# A helical minibinder for a TusE/DsrC/DsvC family sulfur relay protein

Target, from Desulforegula conservatrix: MATNVDFQGKTFVVDEDGFLEDFNTYTAEWVDYCKKEEGIETLSDEHWQVINVLQDYYKKNGIAPMVRVLSKLTGFKLKHIYELFPSGPGKGACKMAGLPKPTGCV

Starting binder, 72 residues: NFFLGRFSPEELDELEDYLYLFKIYASAFLEALRRGGSDEELEYILREMLKAYEEFYEKFMEIMRRRAREAQ

This is the structural model for those sequences.
Amino acid sequence: MATNVDFQGKTFVVDEDGFLEDFNTYTAEWVDYCKKEEGIETLSDEHWQVINVLQDYYKKNGIAPMVRVLSKLTGFKLKHIYELFPSGPGKGACKMAGLPKPTGCV
Amino acid sequence: NFFLGRFSPEELDELEDYLYLFKIYASAFLEALRRGGSDEELEYILREMLKAYEEFYEKFMEIMRRRAREAQ
Repeated sequence: MATNVDFQGKTFVVDEDGFLEDFNTYTAEWVDYCKKEEGIETLSDEHWQVINVLQDYYKKNGIAPMVRVLSKLTGFKLKHIYELFPSGPGKGACKMAGLPKPTGCV
Repeated sequence: NFFLGRFSPEELDELEDYLYLFKIYASAFLEALRRGGSDEELEYILREMLKAYEEFYEKFMEIMRRRAREAQ
């Protein structure tokens, strides 16, 4: 069931778990919404490294990478990814990157 | 001494991500159970959790075999 999220004059269509329905609608305002939800005031270079890796992988493969693949691609330990995104690589990082929710996402 | 002494920082570092991966999927499984997740979601998370445990166990045994050889 899709719903709408209104933030800073933008409307985003999200799935029942709050993930963006269409990656092509990803914008800077989507990131601002998600970081506020995650409690992150300012995204660091490391946050962006995770986001960029996720988006590049998704563009090539049509799915989000598994967490161990994400760890290898970024060079970050899984623990560090959770420090960057308290909700984790799935509900935190993938959501913020504008990716759809994969089945069993962590 | 069953574990052949204290683990080194390097040995612990080898294990950390495997244990963390298991912890992540175990927590996700419990959360999915509480939320009433679909059978497909529950089965996927459970399989990933068990796979993570198996990977941890294999890595742990690899370390223990190496430690046993070095203790000769």

The site on the target combines helical residues (V67, R68, V69, S71, K72, L78, K79, Y82) with loop residues (I63 to M66, K77, T103, G104, V106). Below, residues numbered 63 or higher belong to the target, and lower numbers belong to the binder.

All structures and outcomes here are computed predictions, with no binding measured. Each design is built on the best so far, called the baseline, and compared with it. The first baseline is the starting binder, which has no reliable placement on the target.

## Helix 1 and the surface around target L78

Y20M/E55D ranks better and becomes the baseline. The binder now settles into a defined position, with M20 on helix 1 against target L78, K79 and Y82, while D55 on helix 2 only grazes R68. Methionine plausibly suits this largely nonpolar patch, but either substitution could be responsible.

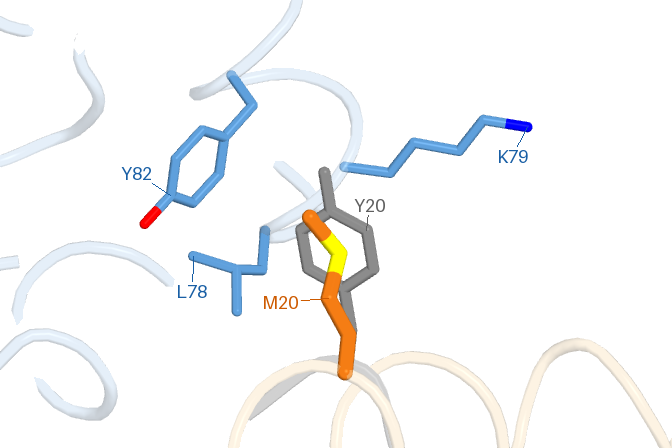
Y20M beside target L78, K79 and Y82, with the old side chain in gray, the new one in orange and target residues in blue. In every panel, a dashed line is a polar contact in that particular model; the text follows the consensus of the predictions, so the two can differ.

D17N is expected to hurt and is dropped. D17 lies against target K77 and L78 and hydrogen-bonds to the L78 backbone; with asparagine, the binder's placement becomes uncertain. A carboxylate is probably a better partner for a backbone NH flanked by lysines than a neutral amide is.

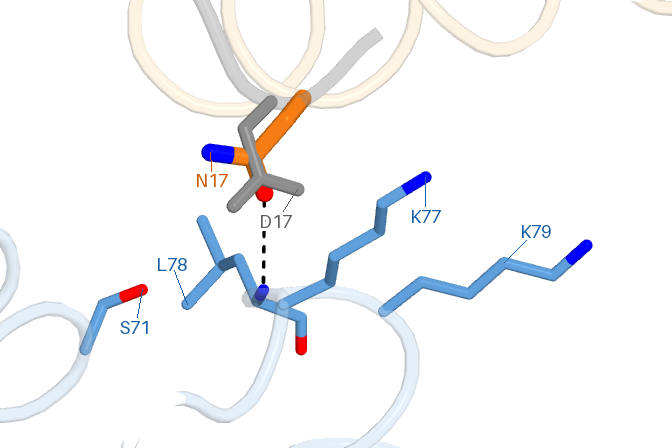
D17N with target S71, K77, L78 and K79.

With L21I/L33I, predicted affinity falls sharply. L21 sits among target V67, R68 and L78, whereas L33 makes no consistent contact, and the variant cannot be placed with confidence. Both substitutions preserve size and hydrophobicity, so the contacts do not explain the loss.

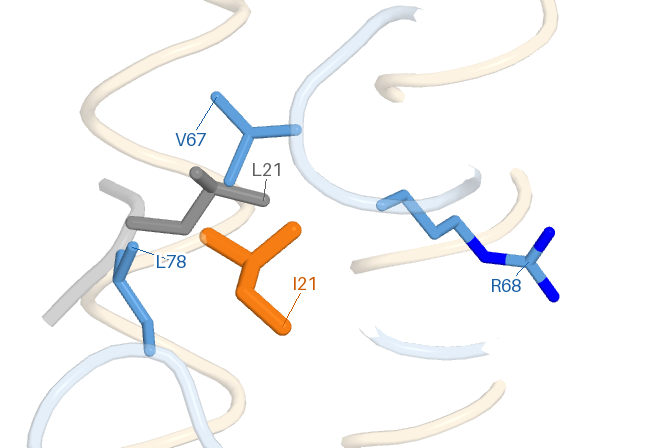
L21I with target V67, R68 and L78.

## Along the two binder helices

E16D/Y44M ranks far worse. In the baseline, E16 forms a salt bridge with target K79, and Y44 on helix 2 rests on the T103–G104 loop. The variant has no dependable binding mode. Shortening the acid, removing the ring or both could be the cause.

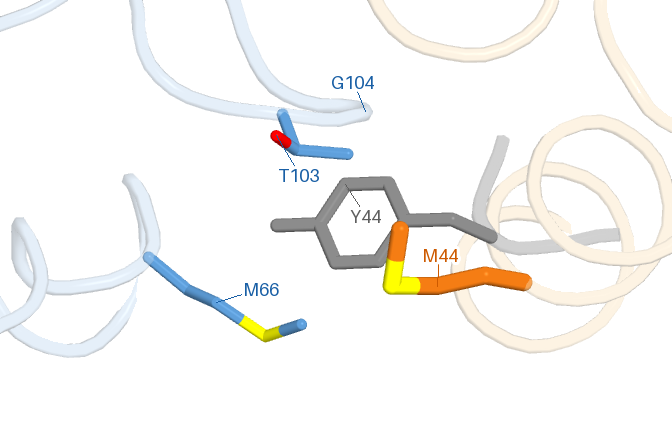
Y44M with target M66, T103 and G104.

L21D/A28G is predicted to bind much more weakly, and no clear pose survives. Aspartate puts a charge where leucine meets target V67, R68 and L78, and desolvating it is likely costly. A28 only brushes V106, but glycine there may also loosen helix 1.

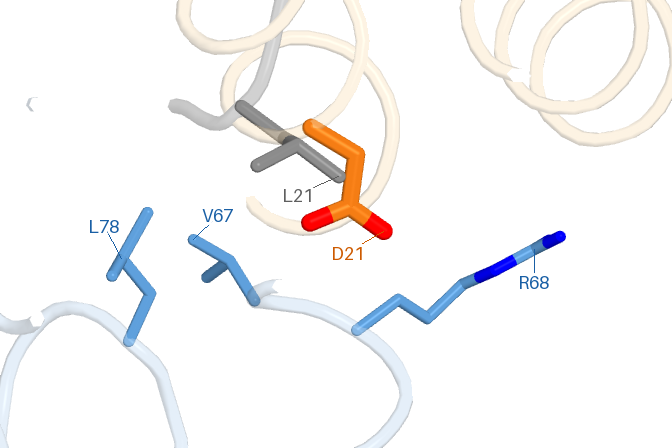
L21D with target V67, R68 and L78.

M20F/L21F ranks far better and is carried forward. F20 keeps target L78, K79 and Y82, and F21 keeps V67, R68 and L78. Nearby, binder I24 gains L78 and Y25 gains V67, while D13 loses a backbone hydrogen bond to K77 and D17 stops leaning on L78. The rings may fill the nonpolar surface more completely, though their separate contributions are unknown.

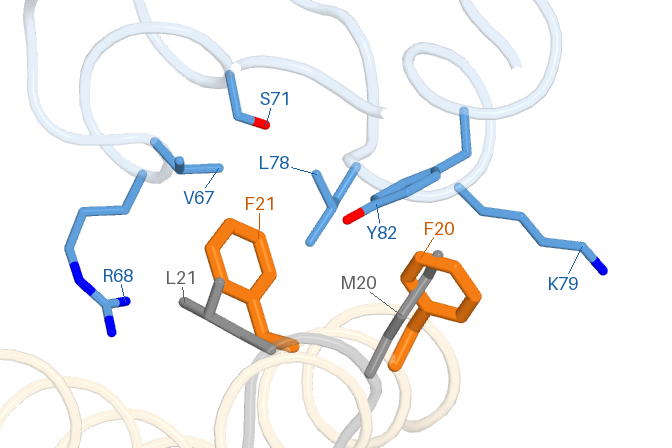
M20F/L21F with target V67, R68, S71, L78, K79 and Y82.

Predicted affinity rises with F21I/K51L, which becomes the baseline. I21 retains target R68 and L78 but gives up V67, which binder I24 takes in exchange for L78. D17 regains L78 and adds a hydrogen bond to the K79 backbone, while E16 and F20 lose K79. On helix 2, L51 lies along R68 as the lysine did, plausibly with less charge repulsion. Isoleucine at 21 appeared earlier in a much poorer design, so the surrounding substitutions evidently matter.

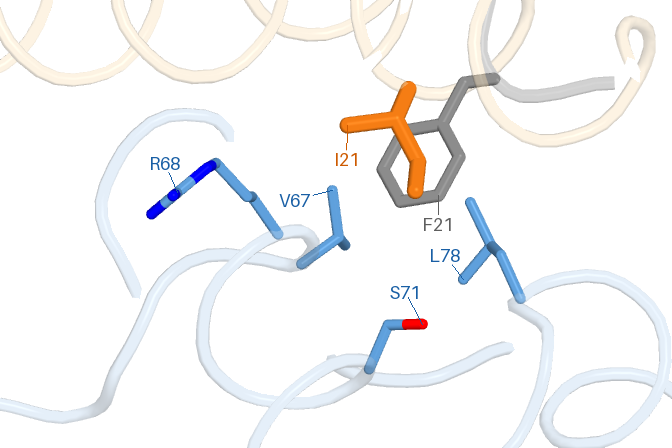
F21I with target V67, R68, S71 and L78.

## The target loops and the R68 region

Y44I is expected to hurt badly. Tyrosine spans target I63, M66 and T103, whereas isoleucine reaches only the last two. Helix 1 shifts too: F20 gains K79 and I24 trades V67 for L78 and Y82, but D17 loses its L78 contact and its bond to K79. This lone substitution suggests that a broad ring is needed to bridge the two target loops.

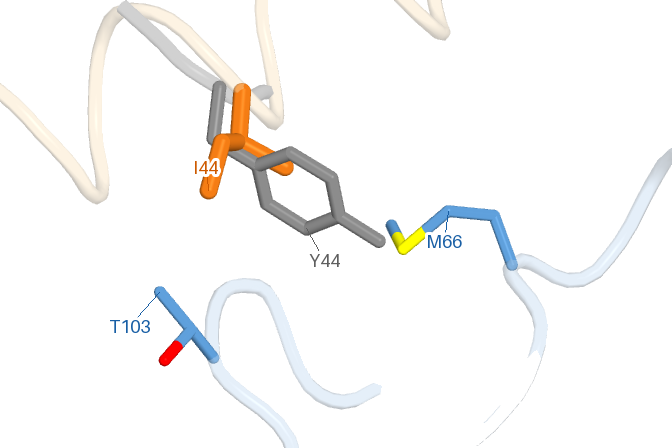
Y44I with target M66 and T103, the old binder laid onto the new pose.

Y25H/E48Y ranks far worse, leaving no trustworthy pose. In the baseline, Y25 covers target M66, V67 and R68 and hydrogen-bonds to the R68 backbone, while E48 forms a salt bridge with R68. Losing that charge pair is a plausible cause, but the histidine may contribute.

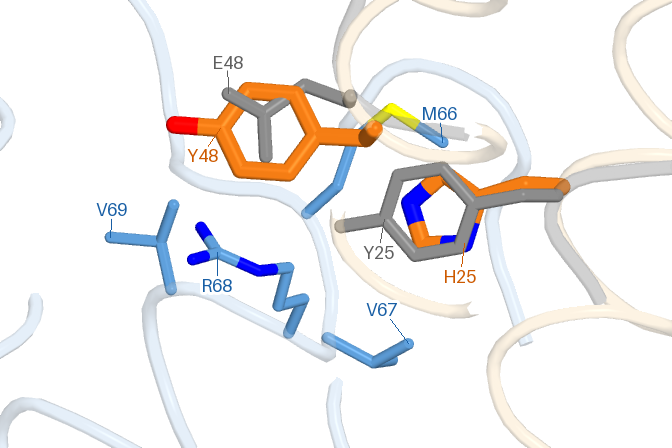
Y25H/E48Y with target M66, V67, R68 and V69, the variant laid onto the earlier design's pose.

For D17Q/I45T, predicted affinity falls steeply. Q17 keeps target K77 and the hydrogen bond to the L78 backbone and adds one to S71, but loses the bond to K79. I45 on helix 2 rests against T103, whereas T45 merely skims G104. Binder I21, I24 and Y25 each lose a contact along M66 to R68, despite gains at K79 and Y82. As with D17N, a neutral amide seems a poor replacement for the acid, although the smaller, polar T45 may share the blame.

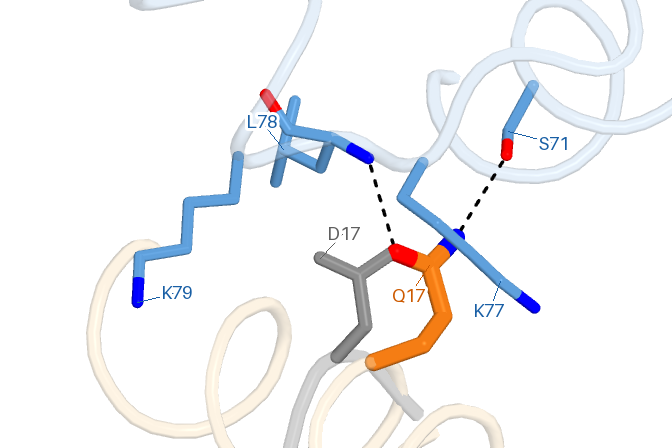
D17Q with target S71, K77, L78 and K79.

Y44H/A52D is predicted to bind far more weakly. H44 stays on target T103 and hydrogen-bonds to its backbone, but abandons I63 and M66. D52, like the alanine, hardly reaches R68. Binder I21, I24 and Y25 again lose contacts along M66 to R68, while Y25 gains V106 and L51 gains M66. The new hydrogen bond may be a poor trade for the nonpolar coverage, though D52 is not tested separately.

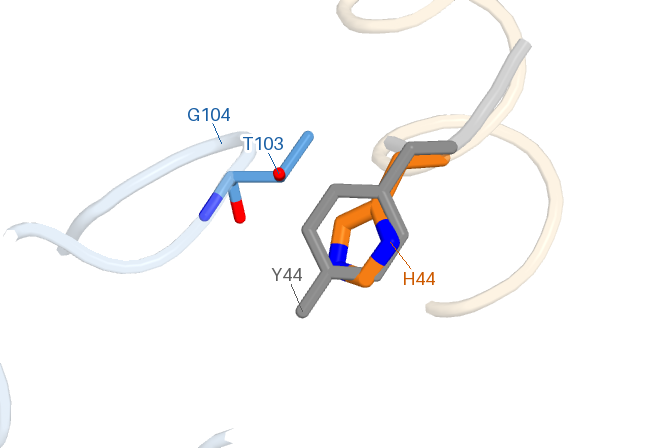
Y44H with target T103 and G104, the old binder laid onto the new pose.

## The helix 1 face and its helix 2 neighbours

F20Y ranks far worse. Tyrosine keeps target L78 and Y82 and adds K79, and binder E16, I24 and Y25 also gain contacts. However, D17 loses its L78 contact and its bond to the K79 backbone, and I21 leaves R68. The added hydroxyl may be awkward to accommodate and nudge the helix aside, which would also fit the undefined pose of the starting binder with its Y20.

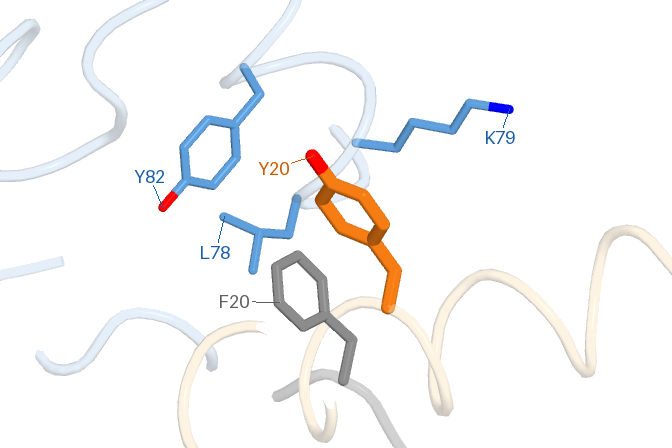
F20Y with target L78, K79 and Y82.

L50V leaves predicted affinity essentially unchanged and is not kept. Neither side chain at this helix 2 position makes lasting contact with the target, which probably explains the tolerance.

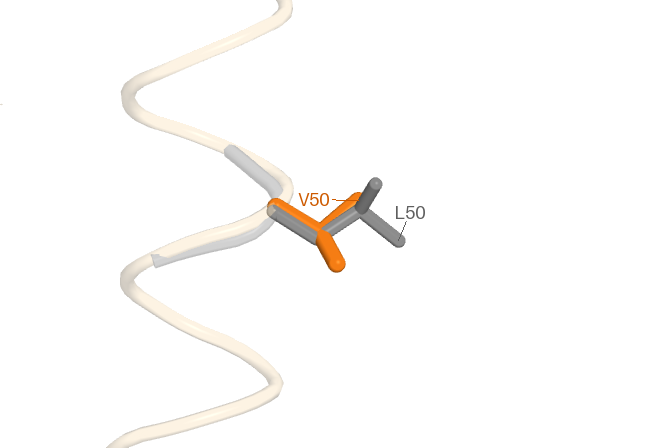
L50V, with no target residue close enough to be drawn.

Y25T is expected to help and joins the baseline. Threonine touches only target M66, giving up V67, R68 and the backbone hydrogen bond. In return, binder F20 gains K79, I24 gains L78 and A28 gains G104. Removing the bulky ring may let helix 1 seat more closely, so a residue with many contacts is not necessarily the best choice.

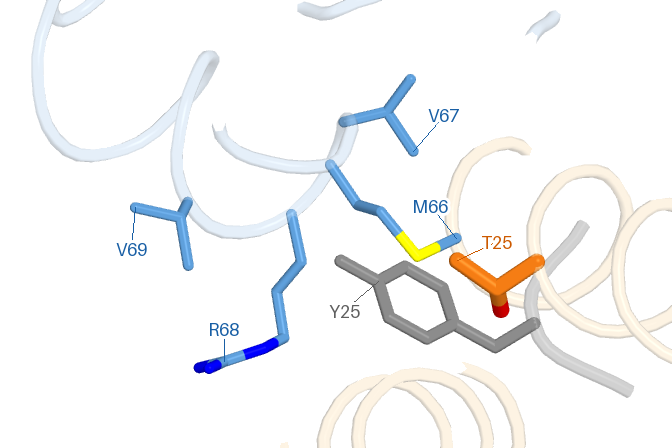
Y25T with target M66, V67, R68 and V69.

## Charged edges and the T103 loop

D13Y/E48M ranks far worse, and the binder's position becomes unclear. The pair removes two salt bridges, from D13 to target K77 and from E48 to R68; E48 also lies against M66. Both designs that replace E48 fare poorly, consistent with a need for the acid, but each includes a second substitution.

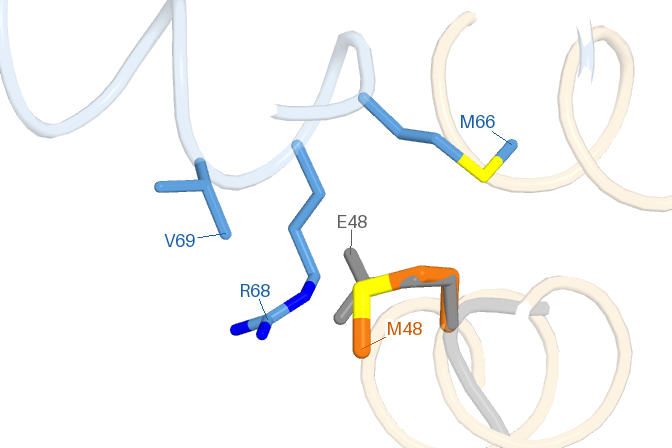
E48M with target M66, R68 and V69, the variant laid onto the earlier design's pose.

Y44L/D55R brings a large fall in predicted affinity, with no convincing pose. Leucine removes the ring that spans target I63, M66 and T103. Arginine replaces the salt bridges from D55 to R68 and K72 with a likely repulsion. Either could account for the result.

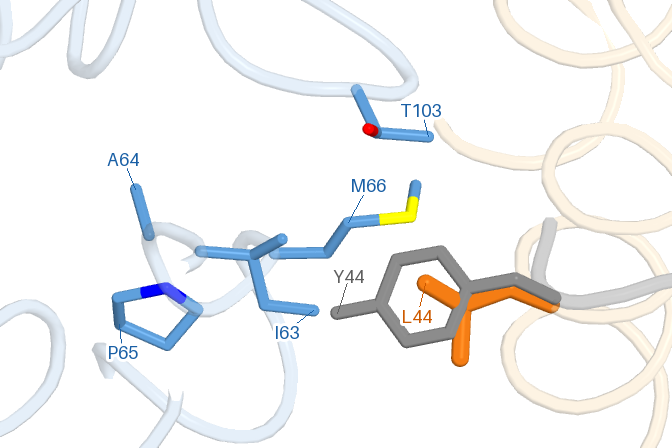
Y44L with target I63, A64, P65, M66 and T103, the variant laid onto the earlier design's pose.

E41A/A52G ranks about the same, so the baseline stands. E41 rests against target T103, which alanine scarcely reaches, and position 52 remains at the fringe of R68. Neither side chain appears to contribute much.

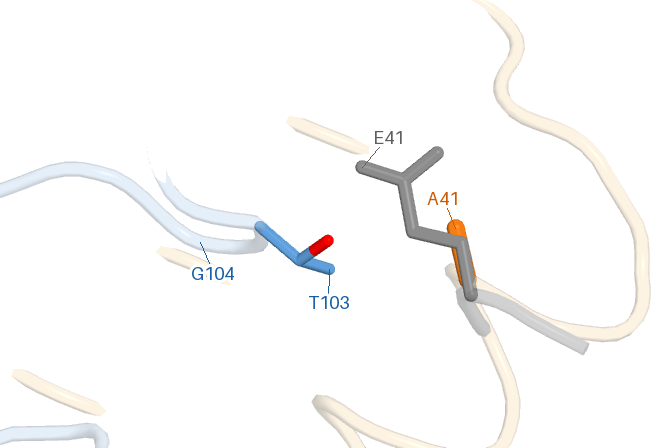
E41A with target T103 and G104.

Y44F makes no appreciable difference to predicted affinity and is not adopted. Phenylalanine preserves the contacts with target I63, M66 and T103. Alongside the poor results for all the other replacements here, this suggests that the six-membered ring matters and the hydroxyl is dispensable.

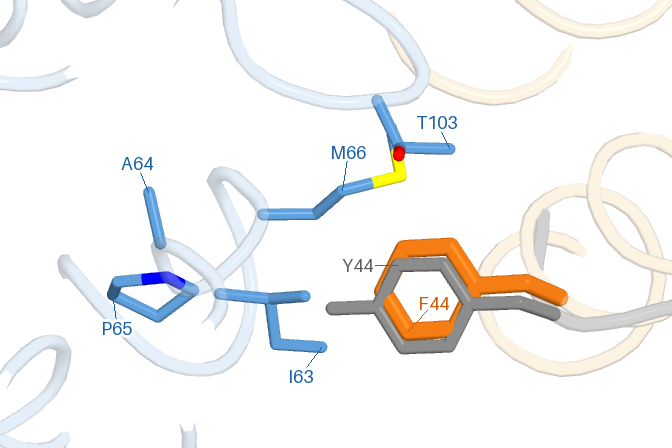
Y44F with target I63, A64, P65, M66 and T103.

## The resulting complex

The best design is the baseline established by Y25T. It differs from the start by Y20F/L21I/Y25T/K51L/E55D, ranks far better, and has a confidently predicted interface.

Final binder: NFFLGRFSPEELDELEDYLFIFKITASAFLEALRRGGSDEELEYILREMLLAYEDFYEKFMEIMRRRAREAQ

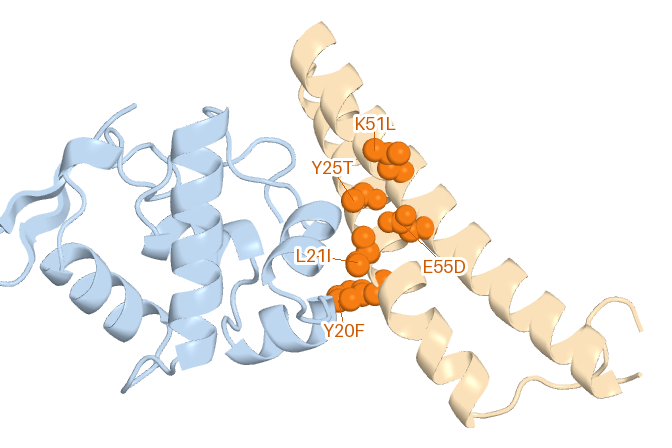
The whole final complex, with the target in pale blue, the binder in pale orange and side chains that differ from the start as orange spheres.

## What this target wants from a binder

The predictions favor a nonpolar core bordered by acids. On binder helix 1, that means phenylalanine at 20 against target L78, K79 and Y82, hydrophobic residues at 21 and 24 around V67, R68 and L78, and a compact threonine at 25 beside M66. On helix 2, they favor tyrosine or phenylalanine at 44 across I63, M66 and T103. I45 adjoins that ring and L51 lies along R68, though neither is tested alone.

Among the acids, D17 has the most direct support, hydrogen-bonding to the target backbone at L78 and K79. D13 pairs with K77, E48 with R68, and D55 with R68 and K72, but the evidence for these comes from paired substitutions.

The predictions argue against tyrosine at 20, a neutral amide at 17 and aliphatic residues at 44. Less certainly, they disfavor histidine at 44, a charge at 21, and removing or reversing the acids that face the target's lysines and arginine. Binder positions 41, 50 and 52 tolerate the smaller side chains tried without predicted gain.